A nanobody against a BrnT family toxin, one step at a time

The target is a BrnT family toxin from Oxalobacteraceae, with this sequence: MQITFDPEKDKLNRRKHGVSLSRAMDFEWEHAVTWLDQRFEYGESRVCALGMIGVRLHFMAFVEKRGVLRIISLRKANVNEERRYAETT

The starting nanobody, numbered sequentially rather than by an antibody scheme, is: QVQLQESGGGLVQAGGSLRLSCAASGQTFSLSRMGWFRQAPGKEREFVALIITWVGKAYYADSVQGRFTISRDNAETTVYLQMNSLKPEDTAVYYCAASTYGYARREEGVDYWGQGTQVTVSS

The predicted pose of the binder on its target:
Amino acid sequence: MQITFDPEKDKLNRRKHGVSLSRAMDFEWEHAVTWLDQRFEYGESRVCALGMIGVRLHFMAFVEKRGVLRIISLRKANVNEERRYAETT
Amino acid sequence: QVQLQESGGGLVQAGGSLRLSCAASGQTFSLSRMGWFRQAPGKEREFVALIITWVGKAYYADSVQGRFTISRDNAETTVYLQMNSLKPEDTAVYYCAASTYGYARREEGVDYWGQGTQVTVSS
Repeated sequence: MQITFDPEKDKLNRRKHGVSLSRAMDFEWEHAVTWLDQRFEYGESRVCALGMIGVRLHFMAFVEKRGVLRIISLRKANVNEERRYAETT
Repeated sequence: QVQLQESGGGLVQAGGSLRLSCAASGQTFSLSRMGWFRQAPGKEREFVALIITWVGKAYYADSVQGRFTISRDNAETTVYLQMNSLKPEDTAVYYCAASTYGYARREEGVDYWGQGTQVTVSS
């Protein structure tokens, strides 16, 4: 599994959320919750995930193509997402 | 709604190989996980393998690690379980399982089940 991201989007993500998109490499997939973003853009399907990076739950949005994940956004999960994650796992 | 149809079960000698298939139909692009469970006579249904459809990562029960491989096709409508080095202990009904959201190592996390396909491993 390979991870890519736009460096300019990484700068915006760090400014807005305090998290580098590169942290997606540390995302724990075995216990992650994933789903298709029903608001996807034309020609491209977005996938959302909730999963641990270290000891904190994170939300990630990405596009998958041929085994490469292009990371769109990454942030610490909010309280509602933490609750939803706990109820699911 | 999603429907799951297993195929590929049968009788095989110990040490042999078998490939199971699970075809999914309906609203399949919403599936986040697909996998396999099995139930031996007189035992509870147990987790075998899963694949996270969007990232292609696979996870296995300890008892099958290194012998079984889960994969899916590029159209993402069929999942396969390649079973190698089969043992009599692998004899069971194998069920395809799928989830639209969540963590699916447990039966409670499964939204859709197939009807099951029998695998019998003779010594």

Every structure here is predicted and every binding outcome is inferred from those predictions, with nothing measured.

The first step makes the replacements R33M in the binder's CDR1 and G102T in CDR3. Binding-wise, the variant is predicted to be impaired, so the starting design remains the incumbent. Binder R33 hydrogen-bonds to the backbone of target E30 and A32, which a methionine side chain cannot do. Binder G102 lies just against target T34 and its neighbours, where a branched threonine may not fit. The variant has no reliable placement on the target, and either replacement could be responsible.

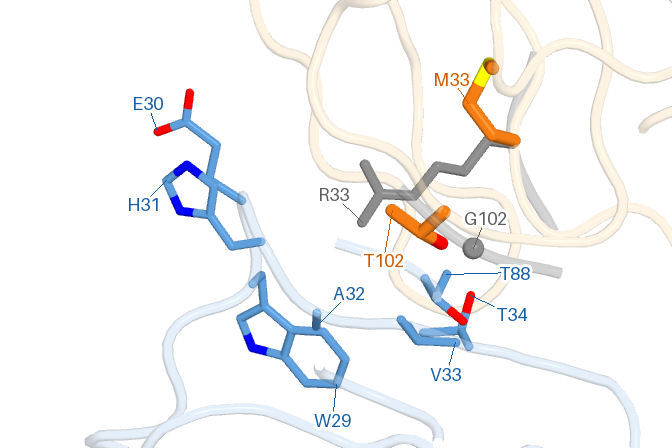
R33M and G102T near target E30, A32 and T34, with the variant laid onto the earlier design's pose, old side chains in gray, new ones in orange and target residues in blue. In every panel, a dashed line is a polar contact in that particular model; the text follows the consensus of the predictions, so the two can differ.

Next come K57D and Y59Q, both in CDR2. The interaction is predicted to lose much of its strength against the incumbent. Binder K57 and Y59 both rest on target W29, and Y59 also lies against target E30 and hydrogen-bonds to its backbone. The variant cannot be placed with confidence. Plausibly, these smaller polar side chains cover the tryptophan poorly, and the aspartate brings an unwelcome negative charge near target E30.

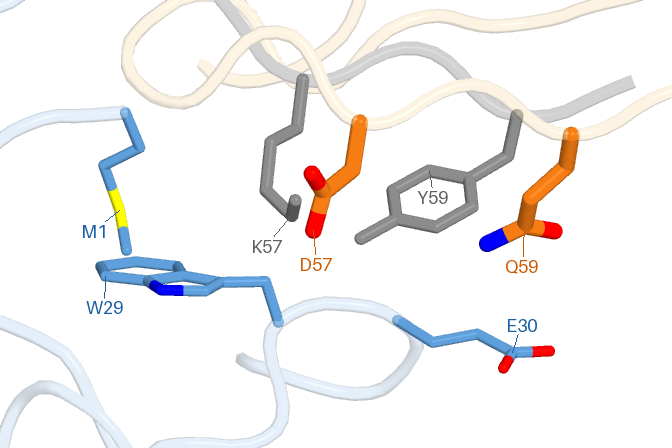
K57D and Y59Q beside target M1, W29 and E30.

With R106N and E108S in CDR3, the binder is expected to hold the target about as firmly, and the incumbent stays. Binder R106 only grazes target T89 in this design, and neither E108 nor the new residues make a lasting contact. There seems to be little here to lose, and nothing is gained.

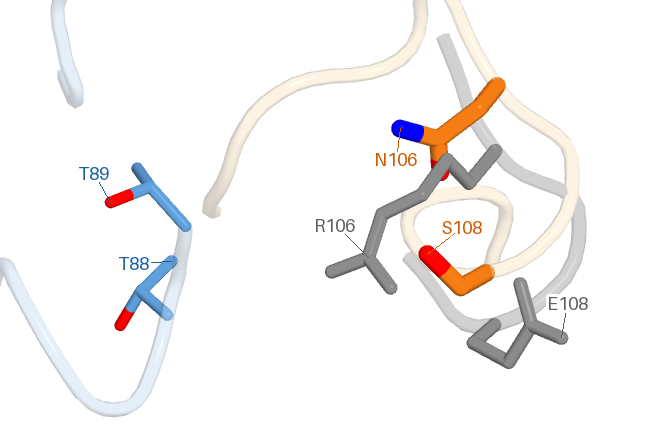
R106N and E108S with target T88 and T89.

The following step is R33Q alone. Against the target, this form is predicted to perform far better, and it becomes the incumbent. The arginine's hydrogen bonds to the backbone of target E30 and A32 disappear, and the glutamine merely brushes target A32. The gains lie elsewhere: binder S32 trades packing on target T34 for a hydrogen bond to it, binder Y103 reaches target T88, and binder R105 settles against target H31. A shorter, neutral, still polar side chain may let the surrounding loops seat better. Notice that a residue can give up its own bonds while the design as a whole improves.

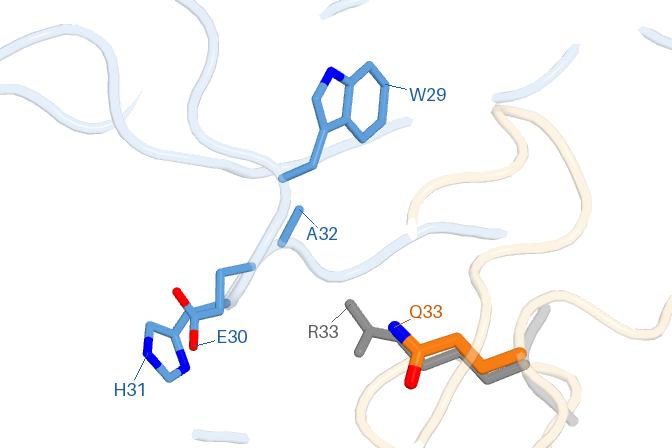
R33Q beside target W29, E30, H31 and A32.

Now W54Y in CDR2 is paired with Y103L in CDR3. Predicted binding is severely impaired, and neither is kept. Binder W54 lies on the hydrophobic target residues L36, V47 and F62; tyrosine keeps L36 and V47 but exchanges F62 for W35. Binder Y103 hydrogen-bonds to target H31 and packs against it, T88 and T89, whereas leucine retains only the H31 packing. The new bond from binder S32 to target T34 also goes. The shrunken reach at 103 is a reasonable suspect, but the pair does not isolate it.

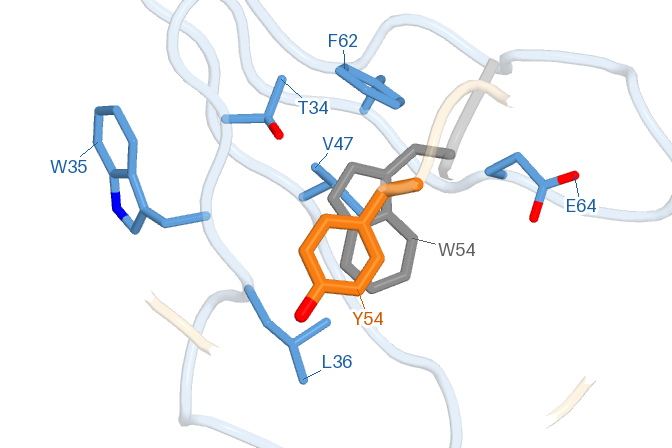
W54Y among target W35, L36, V47 and F62.

The next replacements are S30D in CDR1 and R106P in CDR3. The modelled interaction loses a great deal of strength against the incumbent, and no dependable pose emerges. Binder S30 sits at the edge of target L36, a poor neighbour for a charge. Binder R106, peripheral earlier, now hydrogen-bonds to the backbone of target T88 and T89. Proline cannot donate such bonds and also restricts the loop's shape, so both replacements have a plausible cost.

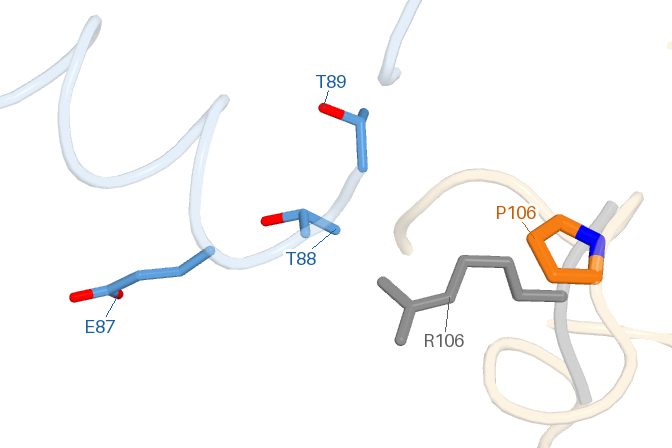
R106P near target E87, T88 and T89.

With S32G in CDR1 and Y103K in CDR3, the binder is predicted to hold the target far less firmly. Binder S32 hydrogen-bonds to target T34, including its backbone, while glycine hardly makes contact. Lysine at binder position 103 still lies along target H31 and T89, but loses the hydrogen bond to H31 and the packing on T88. Both positions give up polar contacts, which may explain the drop.

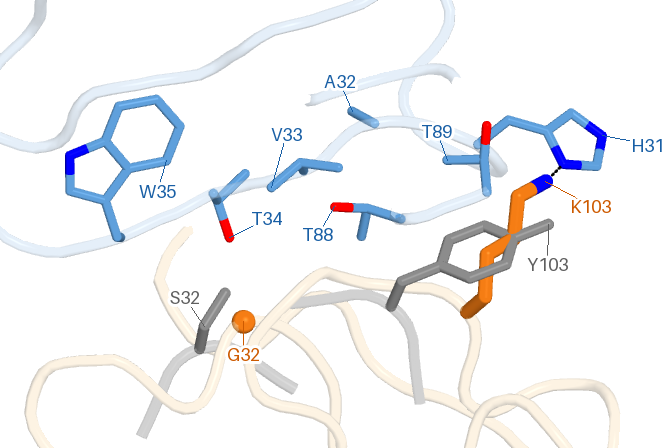
S32G and Y103K with target H31, T34, T88 and T89.

The next step combines K57L in CDR2 with G109N in CDR3. This form is predicted to perform better than the incumbent and takes its place. Binder K57 touches target M1 and W29, and leucine keeps the W29 contact with a wholly nonpolar side chain. Binder G109 has no consistent contact, whereas asparagine hydrogen-bonds to the backbone of target T88. Binder Q33 also gains a bond to target T34 and binder R106 one to the backbone of target E87, although binder Y59 loses its bond to target E30. Both replacements make chemical sense, and the credit cannot be divided.

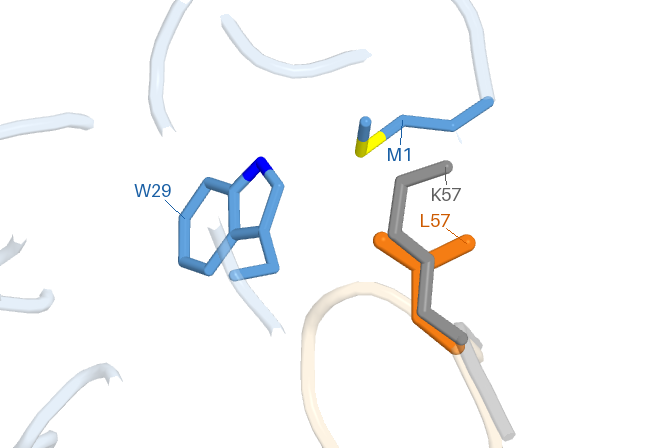
K57L beside target M1 and W29.

S32L and Y103F follow. Binding-wise, the variant is predicted to be greatly impaired. Leucine at binder position 32 spreads over target T34, W35, L36 and V47, but gives up the serine's hydrogen bonds to T34. Meanwhile binder W54 loses hold of target W35 and L36, suggesting that the leucine crowds it out. Phenylalanine at binder position 103 lacks the hydroxyl, and both the bond to target H31 and the packing on T88 vanish. Touching more residues need not mean fitting better.

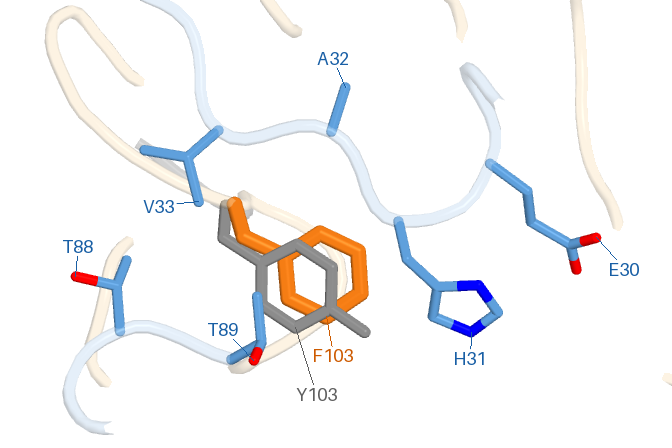
Y103F near target H31, T88 and T89.

Y59L is then tried on its own. The interaction is predicted to lose considerable strength against the incumbent. Binder Y59 packs against target W29 and E30, but leucine reaches only E30, and binder R105 slips off target H31. Since the tyrosine's hydrogen bond is already absent in the incumbent, the likely loss is the aromatic ring against the tryptophan. Being hydrophobic is apparently not enough here.

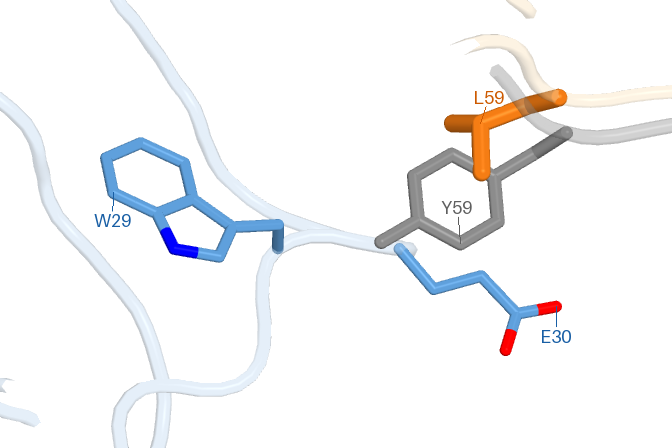
Y59L beside target W29 and E30.

With L57Y and G102Y, the binder is expected to hold the target much less firmly. Tyrosine at binder position 57 keeps target W29 and adds M1. Binder G102, however, makes a backbone-to-backbone hydrogen bond with target T34, and tyrosine there loses it and leans on target T88. Binder S32 and Q33 also lose hydrogen bonds to target T34, and Q33 one to the backbone of target A32. A side chain at 102 probably obstructs the close approach to this strand, which would also fit G102T, though neither is tested alone.

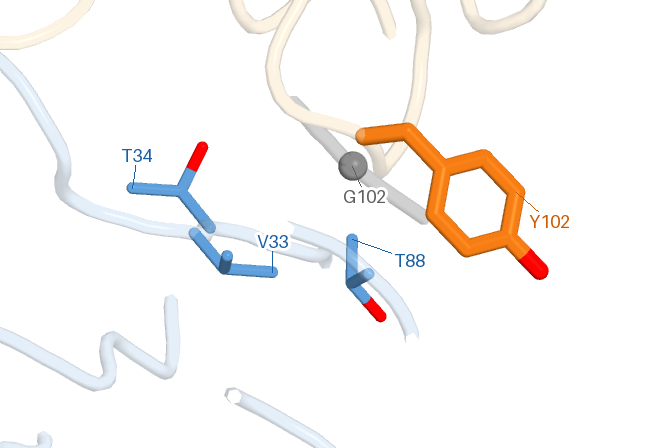
G102Y with target V33, T34 and T88.

Next is the single replacement L57G. Against the target, this form is predicted to perform worse than the incumbent. Binder L57 rests on target W29, while glycine makes no lasting contact. With nothing else replaced, this is good evidence that covering the tryptophan from position 57 contributes to the modelled binding.

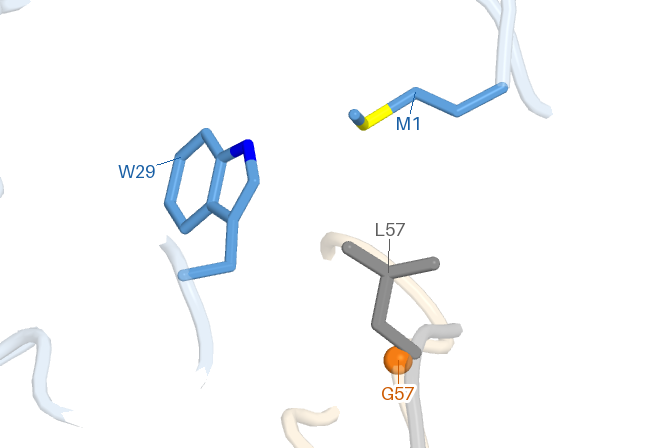
L57G near target M1 and W29.

The following step makes W54F and Y59F in CDR2. Predicted binding is improved, and the variant becomes the incumbent. Phenylalanine at binder position 54 stays on target L36 and V47 while letting go of W35. At binder position 59 it preserves the packing on target W29 and E30, consistent with the ring mattering more than the hydroxyl. Binder N109 gains packing on target T88. Plain nonpolar rings may suit these patches, but the contacts change too little to explain the gain or assign it to either replacement.

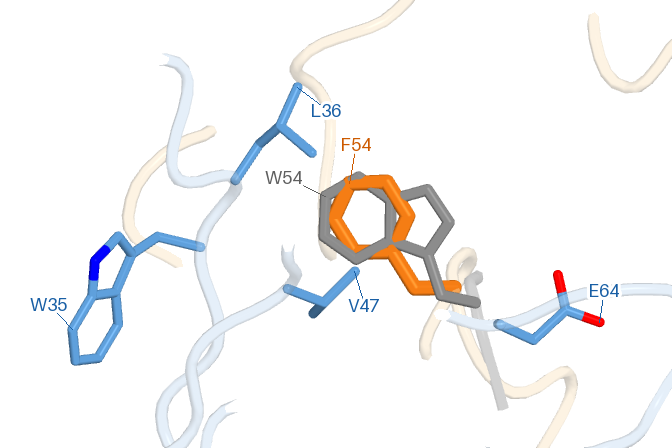
W54F beside target W35, L36 and V47.

R106A and N109Y come next, both in CDR3. The computed interaction falls far short of the incumbent's strength. Binder R106 hydrogen-bonds to the backbone of target E87, T88 and T89, and alanine loses all contact. Tyrosine at binder position 109 packs on target E87 and T88 and shifts its backbone bond from T88 to E87. Binder S32 and Q33 each lose a bond to target T34 as well. The arginine seems to have become an anchor since R106N was tolerated, though the tyrosine may share the blame.

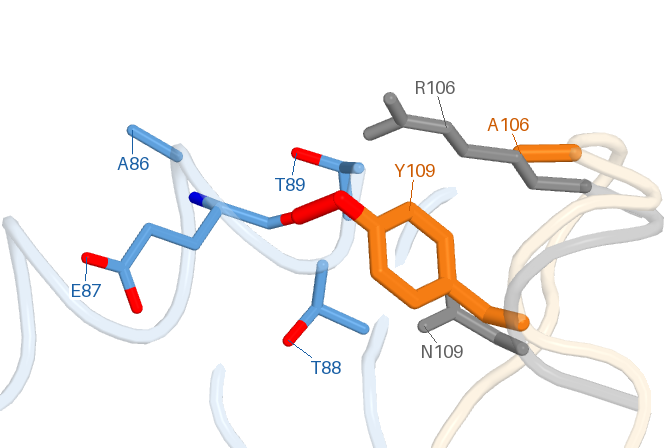
R106A and N109Y with target E87, T88 and T89.

With L57S in CDR2 and R105L in CDR3, the binder is predicted to grip the target far less firmly. Binder L57, here touching target M1 and W29, gives way to a serine that only skims W29. Binder R105 forms a salt bridge with target E30 and packs on E30 and H31, while leucine scarcely reaches E30. Losing nonpolar cover and a charge pair together probably accounts for the size of the drop.

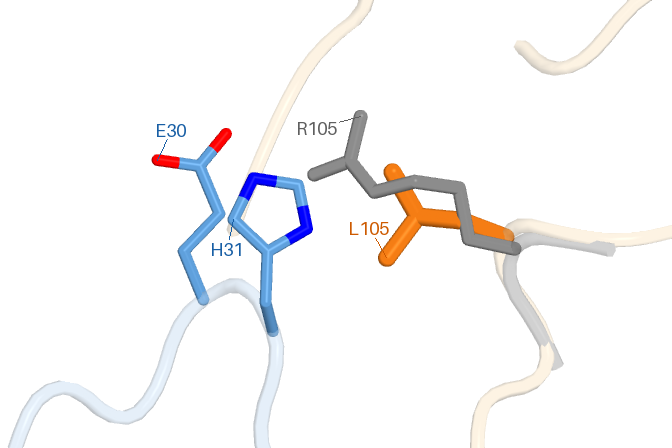
R105L near target E30 and H31.

Then come L57F and N109F. This form is predicted to perform worse than the incumbent. Phenylalanine at binder position 57 touches target M1 and W29 just as leucine does, so the extra bulk finds no new partner. At binder position 109 it keeps the packing on target T88 but cannot make the asparagine's hydrogen bond to that backbone, and binder Y101 loses contact with T88. The missing bond is the more visible cost, though it is not isolated.

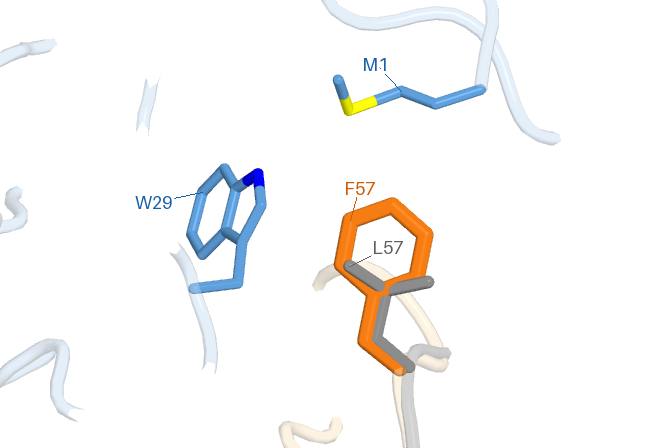
L57F beside target M1 and W29.

S32D is tried alone in CDR1. Binding-wise, the variant is predicted to be strongly impaired. Aspartate still hydrogen-bonds to target T34, but the serine's bond to the T34 backbone gives way to one with the backbone of target W35, along with packing on W35. Binder Y101 and N109 lose packing on target T88, and binder R105 on target E30. A larger, charged group probably shifts the binder's seating. Taken with the glycine and leucine variants, this suggests that the site suits a small, neutral hydroxyl.

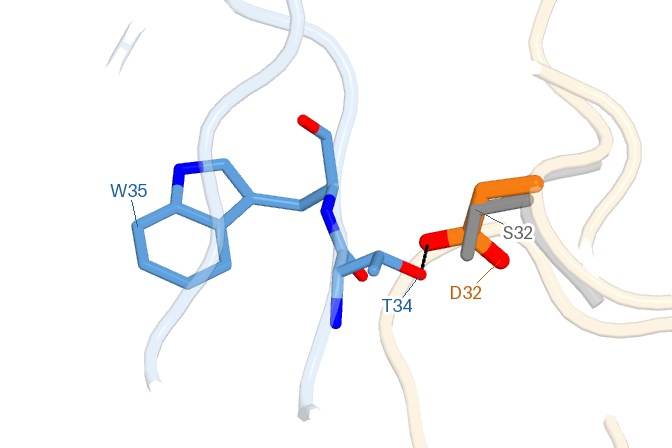
S32D beside target T34 and W35.

The best design overall carries R33Q, W54F, K57L, Y59F and G109N. It has a confidently modelled interface and is predicted to bind far better than the start. Its sequence is: QVQLQESGGGLVQAGGSLRLSCAASGQTFSLSQMGWFRQAPGKEREFVALIITFVGLAFYADSVQGRFTISRDNAETTVYLQMNSLKPEDTAVYYCAASTYGYARREENVDYWGQGTQVTVSS

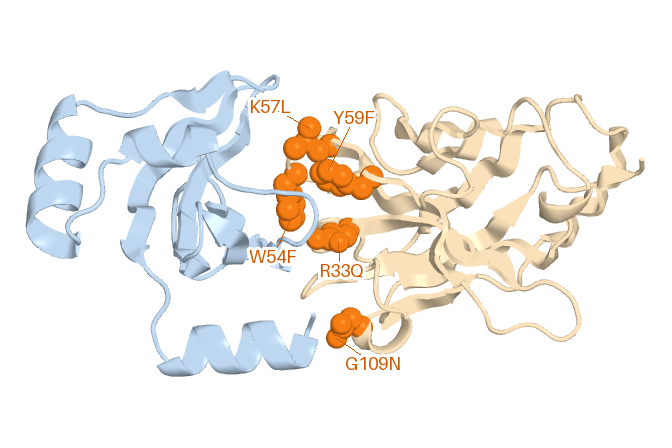
The whole final complex, with the target in pale blue, the binder in pale orange and the side chains that differ from the start as orange spheres.

The predictions favor small residues along the target strand around T34: serine at binder position 32, glutamine rather than arginine at 33, and glycine at 102, where the backbones meet. Over the target's hydrophobic surface they favor nonpolar cover, with phenylalanine at binder position 54 on target L36 and V47, and leucine at 57 and an aromatic ring at 59 on target W29. Binder F29, I52, V55 and Y101 also line the interface but are never varied.

In CDR3, the predictions favor specific polar partners: binder Y103 for target H31, R105 for target E30, and R106 and N109 for the backbone of target E87 to T89. They argue against bulk or charge at binder position 32, a side chain at 102, very small residues at 57, loss of the ring at 59, and trading CDR3's hydrogen bonds for packing alone. The evidence is firmest at binder positions 32, 33, 57 and 59, where single replacements are tested, and the rest is inferred from pairs.